# A helical minibinder against a PIN domain protein

The target, a PIN domain protein from the Terrabacteria group: MRVLLDTHTFLWAVLEPEKLSRKALKLLQNPETQIVLSSVSALEIATRYRLGRLAHAKSVVQAYGKAVDGLQAEELEVSRAHALKAGLWEVAHRDPFDRLLAAQADLEGLPLLTNDPAFAQFPIQVWW

The starting design, a minibinder of 74 residues: EEEEEEETEEERKKRERRRLRKEARELREQMLELYLAGIQAMRKGDPEGTKKYFFEFLQKFFKLLKVENELAEL

Predicted complex (target, then binder):
């Protein structure tokens, strides 16, 4: 079973697992779970770090590949379809990173693992 | 009376370097223990334990990188 992480879930899985719900932690530790990590999260992390808004994630920027390998994550690239859906979606939420993640979850048929209530605005399956 | 000598910045940095080096050593020891536990779980055919131990190993690795970054800034 495949599950897409939002960016904060990914960061918590690596840096602060105590912030994951018991259900989310069990899901991520289940060997039957294929963790999916979007290139959107790499962009979001790099961008927020450069802007000084994510200082605690310096190690993840330095060793992003180690995080991917350690989670045995499948990396999901952004397609034209993902980008166009995110940009054209008539949803009030304005964060382009969140819109892209939601578009990928929708088009790829993936549940999104997040506790962010903003994702309730999108017609996707949200788990936590 | 408040006559405690003010710690110099260099003395503070020395104390902080010592603290961080100790933390790094402890994290490396914990990482070895977790890695060996993960290998043992794998050999026993326990995939849930295997994933859990390597997941915890990954978390210690990133804590170690944080400590090393702090050391480099001192």
């Amino acid at each position: 079973m495949r599950v897409l992480l939002d960016t904060h879930t990914f960061l918590w899985a690596v840096l602060e697992p105590e912030k994951l719900s018991r259900k989310a932690l069990k899901l991520l530790q289940n060997p039957e779970t294929q963790i999916v990590l979007s290139s959107v999260s790499a962009l979001e992390i790099a961008t927020r770090y450069r802007l000084g808004r994510l200082a605690h994630a310096k190690s993840v920027v330095q060793a992003y590949g180690k995080a991917v390998d350690g989670l045995q994550a499948e990396e999901l690239e952004v397609s034209r379809a993902h980008a166009l859906k995110a940009g054209l979606w008539e949803v009030a939420h304005r964060d382009p990173f969140d819109r892209l993640l939601a578009a990928q979850a929708d088009l790829e048929g993936l549940p999104l693992l997040t506790n962010d209530p903003a994702f309730a605005q999108f017609p996707i399956q949200v788990w936590w | 009376e408040e006559e405690e000598e003010e710690e110099t910045e260099e003395e503070r940095k020395k104390r902080e370097r010592r603290r961080l080096r100790k933390e790094a050593r402890e994290l490396r020891e914990q990482m070895l223990e977790l890695y060996l536990a993960g290998i043992q779980a794998m050999r026993k055919g326990d995939p849930e334990g295997t994933k859990k131990y390597f997941f915890e190993f990954l978390q210690k690795f990133f804590k170690l990188l944080k400590v090393e970054n702090e050391l480099a800034e001192l």

The binder lays its second helix across a largely helical site. One end meets the target's Gln29 and the loop carrying Pro31. The middle covers a mostly nonpolar patch that includes target Val14, Val60, Ala63, Ala67 and Leu71. The other end reaches a polar edge formed by target Lys58, Ser59 and Gln62.

All structures and effects on binding here are computed, not measured, and rest on a prediction model's assessment of the interface. Each trial alters the working design, the best so far, and is compared with it.

## The polar edge and the central patch

Trial 1 makes the change K66N, at a binder lysine that only grazes target Ser59. Predicted binding is improved, and Asn66 enters the working design. The asparagine hydrogen-bonds to the backbone of target His56 and Ser59 and to the Ser59 side chain, while binder Phe62 loses contact with target Leu15. A short amide, able to donate and accept hydrogen bonds, probably matches these nearby groups better than a long, flexible lysine.

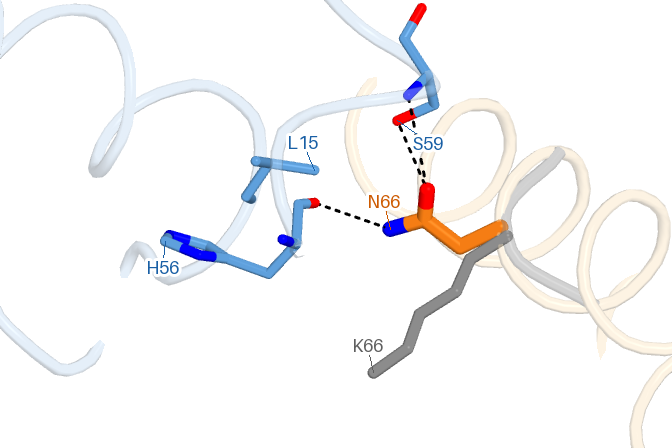
K66N, with the old side chain in gray, the new one in orange, and target Leu15, His56 and Ser59 in blue. Dashes in these pictures mark polar contacts in a single prediction; the discussion ignores those that don't recur across predictions.

Trial 2 tests K63M, where the binder's lysine has marginal contact with target Leu15. The variant underperforms in silico, so the lysine stays. Methionine engages Leu15 no more closely, and the contacts leave the loss unexplained.

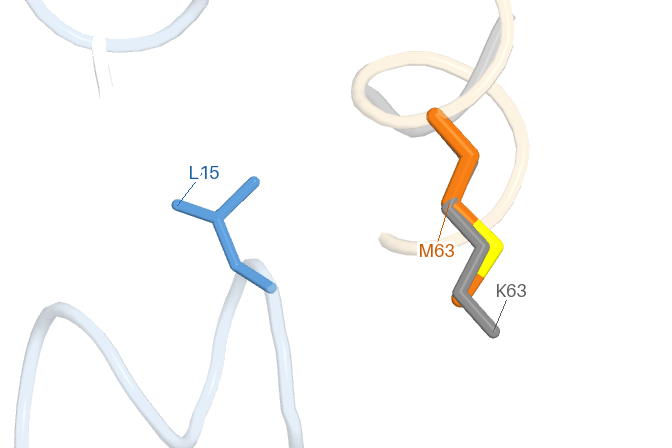
K63M beside target Leu15.

Trial 3 combines F62M and K63F. Binder Lys63 is peripheral, whereas Phe62 lies against target Val14, Ser59, Val60, Ala63, Lys66 and Ala67. Predicted binding is greatly reduced, and both changes are dropped. Met62 keeps these partners except Val60 and makes a backbone hydrogen bond to Ser59. Binder Leu58 gains target Ala67, and Phe63 finds no lasting partner. Methionine may fill the patch less well than a rigid ring, though either change could be responsible.

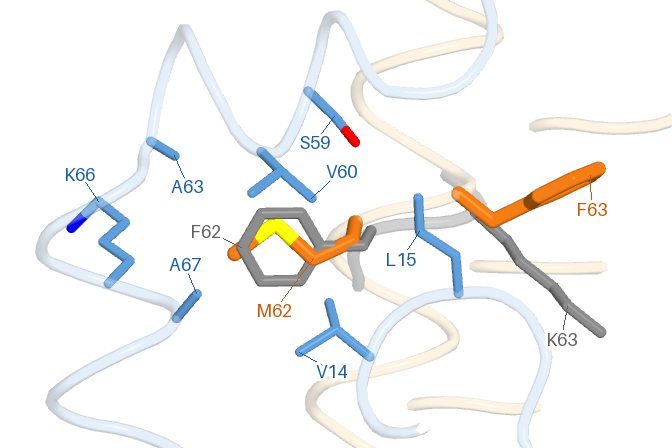
F62M and K63F with target Val14, Leu15, Ser59, Val60, Ala63, Lys66 and Ala67.

In trial 4, K52R alters a binder lysine resting on target Gln29, and L58Q a leucine lying over target Gly70 and Leu71. The pair is predicted to weaken binding sharply and is discarded. Arg52 still meets Gln29, while Gln58 keeps Gly70, loses Leu71 and hydrogen-bonds to the backbone of target Ala67. Binder Lys51 also loses its links to target Leu28 and Asn30. Placing an amide on a nonpolar surface plausibly costs more than its hydrogen bond repays, but that change is not tested alone.

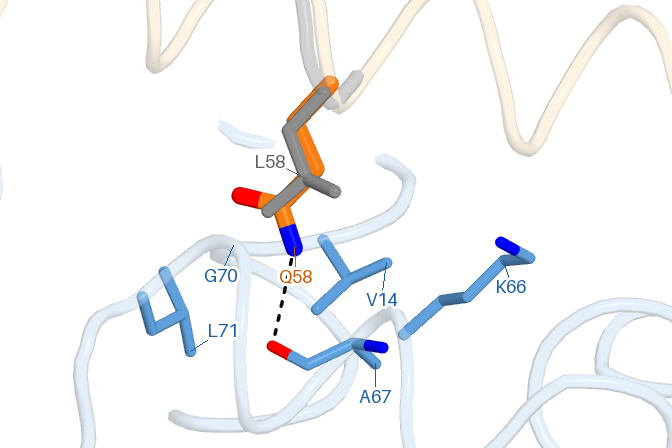
L58Q among target Val14, Lys66, Ala67, Gly70 and Leu71.

## The loop around target Pro31

Trial 5 introduces P47I near the start of the binding helix, where the proline sits against target Pro31. The variant underperforms by a wide margin in silico and is set aside. Ile47 still touches Pro31, but binder Lys51 and Phe55 lose contacts with target Leu28, and binder Lys52 with target Gln29. These more distant losses suggest that isoleucine shifts how this end of the helix is seated.

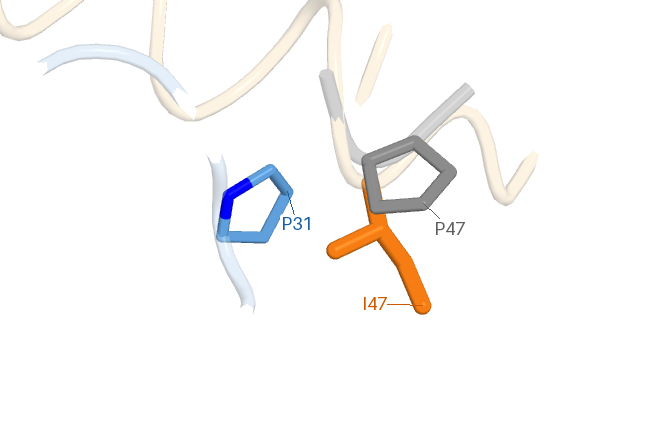
P47I opposite target Pro31.

Trial 6, K51V, replaces a binder lysine that hydrogen-bonds to the backbone of target Leu28, Asn30 and Thr33 and leans on Gln29 and Asn30. Predicted binding is essentially unchanged, and the working design keeps lysine. Valine makes none of those bonds and simply contacts target Gln29 and Pro31. The bonds may be worth little in competition with water, or the new packing may offset their loss.

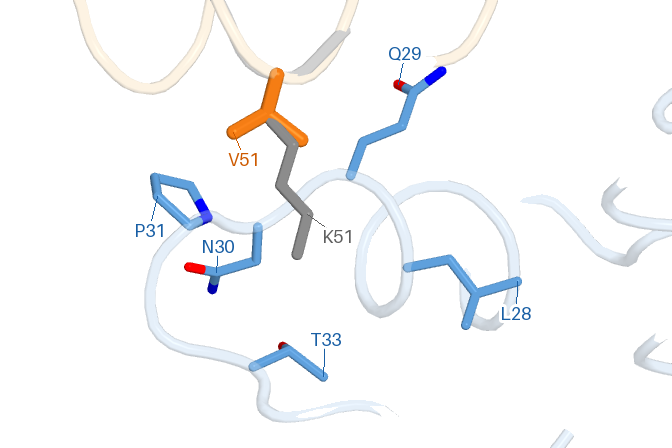
K51V with target Leu28, Gln29, Asn30, Pro31 and Thr33.

## The surface around target Ser59

Trial 7 pairs E56L with L65S. Binder Glu56 only brushes target Gln29, while Leu65 rests on target Ser59. A large reduction in predicted binding follows, and neither change is kept. Leu56 has no stable contact, and Ser65 scarcely reaches target Ser59 and Gln62. Lost packing at binder position 65 is a likely cause, although the unpartnered leucine could contribute.

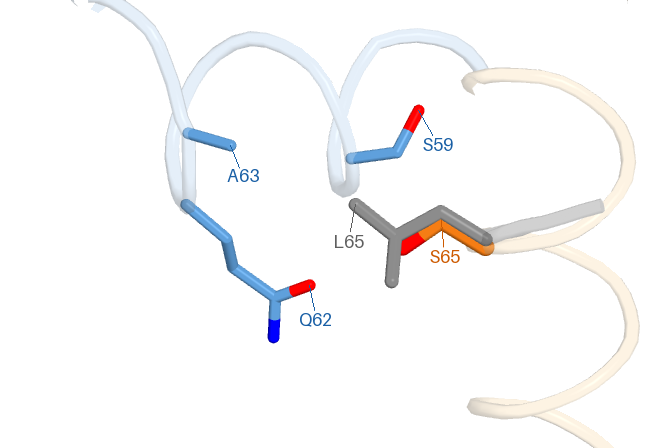
L65S near target Ser59, Gln62 and Ala63.

Trial 8 makes the change L65F at the same binder leucine over target Ser59. It is predicted to weaken binding, so leucine remains. The ring touches target Gln62 and Ala63 as well as Ser59. Wider contact need not mean a better fit, and a bulky, rigid side chain may be awkward to accommodate here.

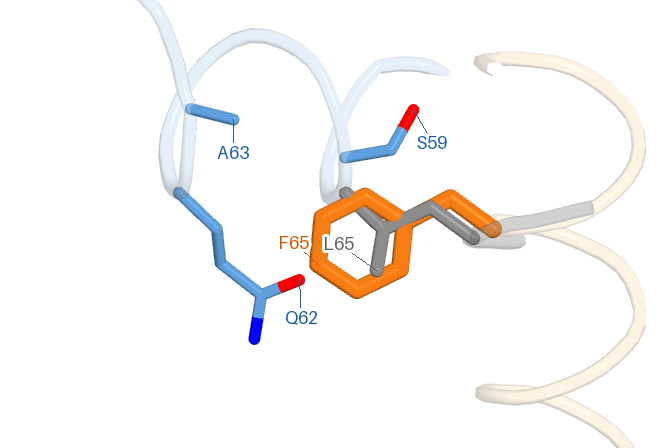
L65F with target Ser59, Gln62 and Ala63.

In trial 9, N66F replaces the binder asparagine that hydrogen-bonds to target His56 and Ser59. Predicted binding falls steeply, and Asn66 is retained. Phenylalanine only skims those residues and cannot reproduce the amide's bonds, which supports the inference that this position depends on polar pairing.

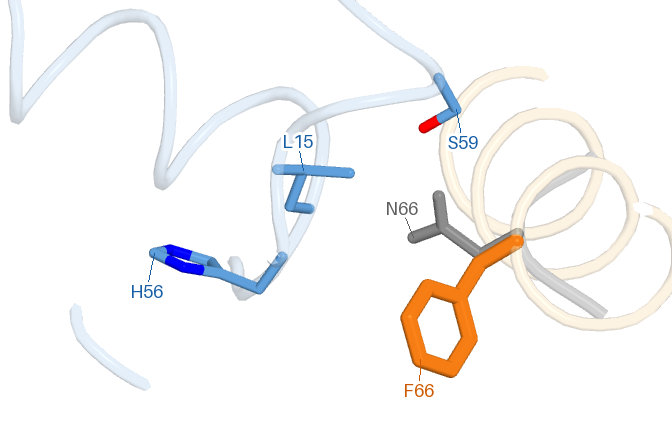
N66F near target Leu15, His56 and Ser59.

Trial 10 brings together F61L and L65A, at binder residues that lie against target Lys66 and Ser59, respectively. The variant underperforms in silico and is not carried forward. Leu61 makes no persistent contact, and Ala65 hardly reaches Ser59. Both smaller side chains seem to give up useful packing, but their shares of the loss cannot be separated.

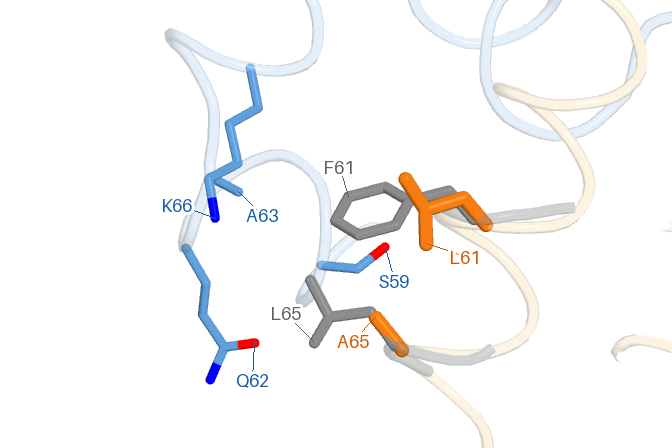
F61L and L65A with target Ser59, Gln62, Ala63 and Lys66.

## From target Pro31 to Ala13

Trial 11 combines P47K and Q59V. Binder Pro47 contacts target Pro31, while binder Gln59 hydrogen-bonds to the backbone of target Ala13 and touches Val14 and Pro17. The pair outperforms the working design in silico, and both changes are adopted. Lys47 keeps the Pro31 contact, and Val59 keeps Val14 and Pro17 without the hydrogen bond. Binder Lys51 loses its links to target Leu28 and Asn30. Valine may suit its nonpolar neighbors better than glutamine does, though the gain could also come from Lys47.

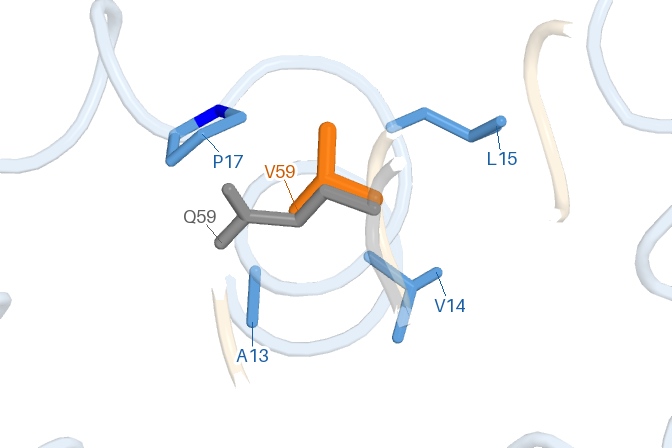
Q59V beside target Ala13, Val14, Leu15 and Pro17.

Trial 12 applies E48L and F55H. Binder Glu48 sits on target Pro31, and Phe55 lies among target Ala13, Leu25, Gln29 and Leu71. Together they are predicted to strengthen binding, and both join the working design. Leu48 stays on Pro31. His55 gives up Leu25 and Leu71 but hydrogen-bonds to the Ala13 backbone and to Gln29, against which it still rests. Leucine plausibly complements the nonpolar proline ring, while histidine adds polar pairing in a flat shape. Either could account for the gain.

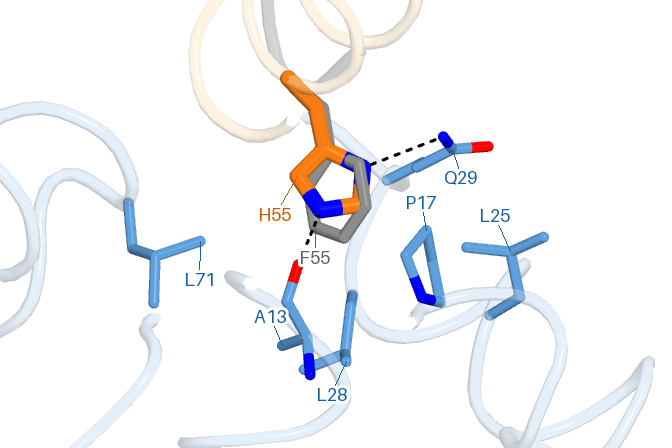
F55H among target Ala13, Pro17, Leu25, Leu28, Gln29 and Leu71.

## Outlying positions, the central patch and its edge

Trial 13 makes E1D at the binder's N-terminus and K14E in its first helix, where neither residue has a lasting target contact. Predicted binding is about the same, and the working design stands. The replacements also stay off the target, which probably explains the lack of effect.

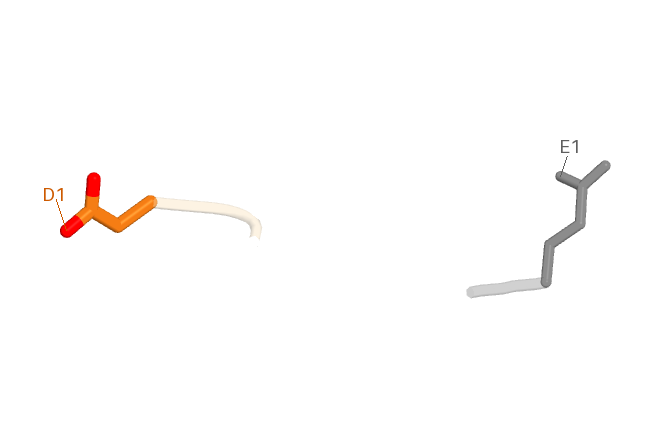
E1D, with the old binder overlaid on the new pose and no target residue near enough to draw.

Trial 14 joins K52S, at the binder lysine on target Gln29, with F62H. Binder Phe62 covers the central patch and by now also makes a backbone hydrogen bond to target Ser59. Predicted binding is severely reduced, and the pair is rejected. The variant cannot be placed reliably on the target, so its contacts are unknown. A polar ring may be ill suited to this patch, but a role for Ser52 cannot be excluded.

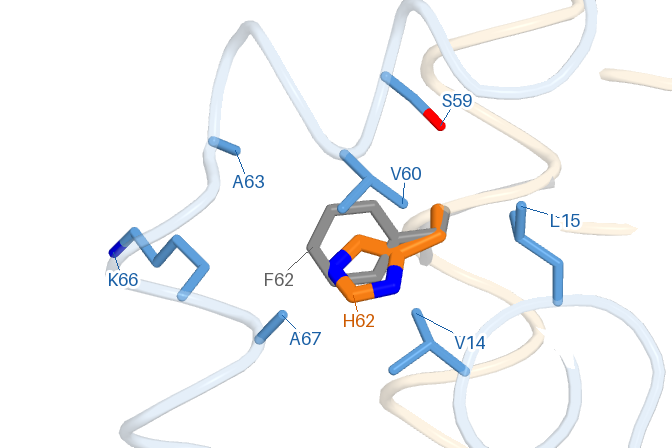
F62H, overlaid on the earlier design's pose, with target Val14, Leu15, Ser59, Val60, Ala63, Lys66 and Ala67.

Trial 15, E73D, shortens the binder glutamate that forms a salt bridge with target Lys58. The variant performs about equally in silico, and Glu73 stays. Aspartate makes only a glancing contact with Lys58, suggesting that this bridge near the binder's end contributes little.

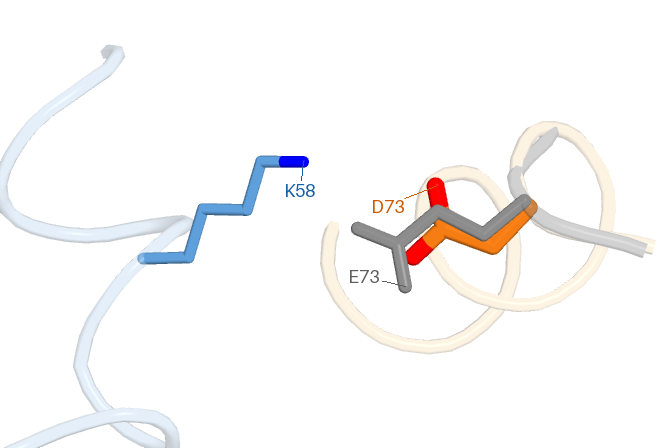
E73D opposite target Lys58.

In trial 16, N69K replaces a binder asparagine that rests on target Lys58 and hydrogen-bonds to Gln62. Predicted binding is reduced, so the change is dropped. Lysine keeps both interactions and adds packing against Gln62, so lost contacts are not the explanation. A positive charge beside target Lys58 may be unfavorable.

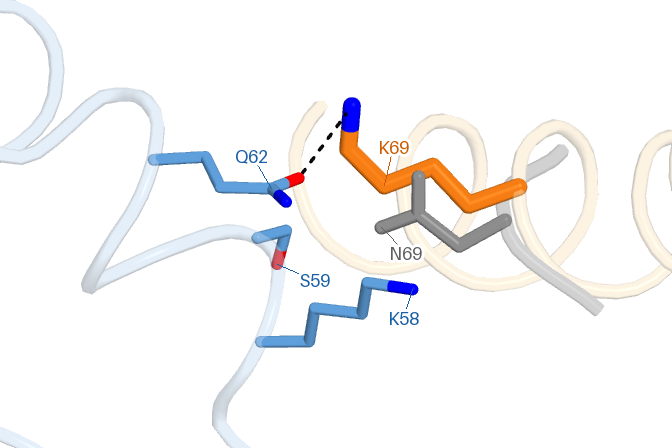
N69K with target Lys58, Ser59 and Gln62.

Trial 17 tests L65M at the binder leucine over target Ser59. The change leaves predicted binding roughly level and is not adopted. Methionine reaches target Ser59, Gln62 and Ala63, just as phenylalanine does in trial 8. Its flexibility may let it settle where the ring fits less comfortably.

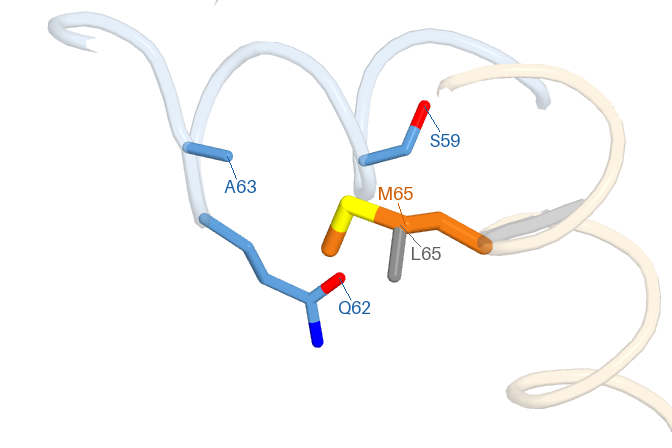
L65M beside target Ser59, Gln62 and Ala63.

Trial 18 makes K60A and V67A at binder positions with no consistent target partner. No appreciable difference in binding is predicted, and the original residues remain. Neither alanine engages the target, so these side chains appear to matter little to recognition.

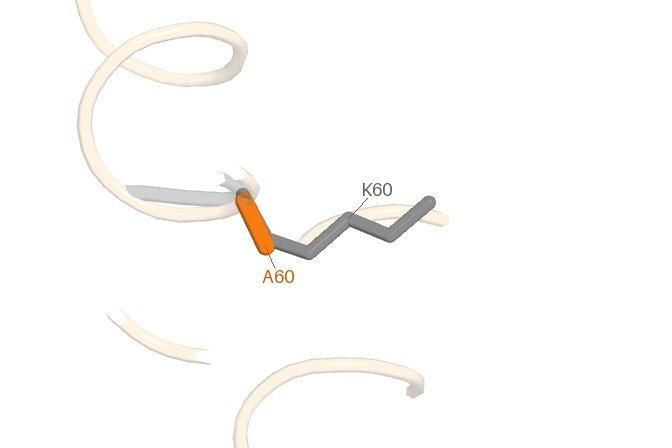
K60A, with no target residue close enough to show.

Trial 19 couples F62H with N69Y. Binder Phe62 occupies the central patch, and Asn69 meets target Lys58 and Gln62. The variant underperforms heavily in silico, and neither change is kept. No trustworthy pose emerges from which to read contacts. The parallel with trial 14 points toward His62, although that change is never made alone.

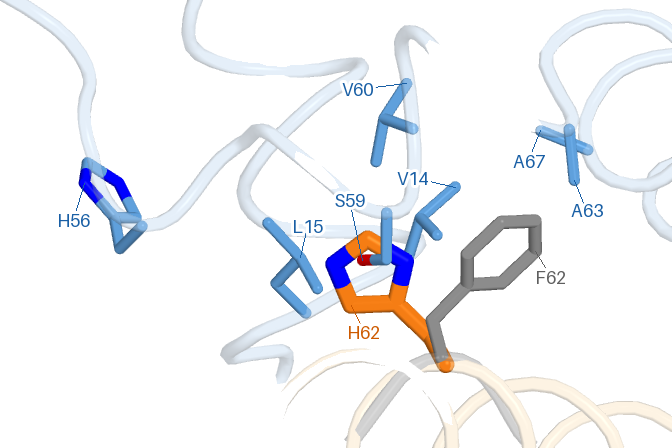
F62H, superposed on the earlier design's pose, with target Val14, Leu15, His56, Ser59, Val60, Ala63 and Ala67.

## The interface as a whole

The best design overall is the one from trial 12: EEEEEEETEEERKKRERRRLRKEARELREQMLELYLAGIQAMRKGDKLGTKKYFHEFLVKFFKLLNVENELAEL

It carries P47K, E48L, F55H, Q59V and K66N, and its predicted binding is greatly improved over the start, with a confidently modelled interface.

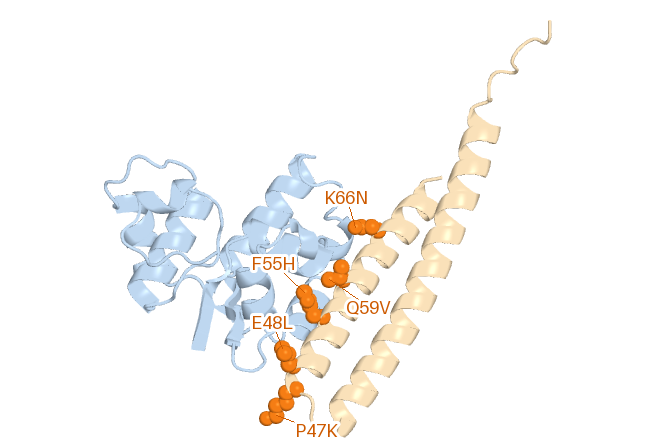
The final complex, with the target in pale blue, the binder in pale orange and side chains that differ from the start as orange spheres.

The predictions favor a helix with a nonpolar center. Binder Phe62 covers the patch around target Val14, Val60, Ala63 and Ala67, supported by Leu58 on target Gly70 and Leu71 and by Phe61 on target Lys66. Every variant that replaces one of these loses predicted binding, though each also carries a second change. At binder position 65, a medium-sized, nonaromatic hydrophobic residue, leucine or methionine, fares best.

On either side, the predictions favor compact hydrogen-bonding residues. The clearest case is binder Asn66, paired with target His56 and Ser59, and binder Asn69 is preferred to lysine near target Lys58. Toward the target's Pro31 loop, binder His55 with Leu48, and Val59 with Lys47, are favored as pairs. The hydrogen bonds of binder Lys51 and the salt bridge of Glu73 appear dispensable.

The binder residues that the predictions argue against directly are isoleucine at 47, methionine at 63, phenylalanine at 65 or 66, and lysine at 69. With less certainty, they also discourage polar side chains at 58 and 62 and very small ones at 65.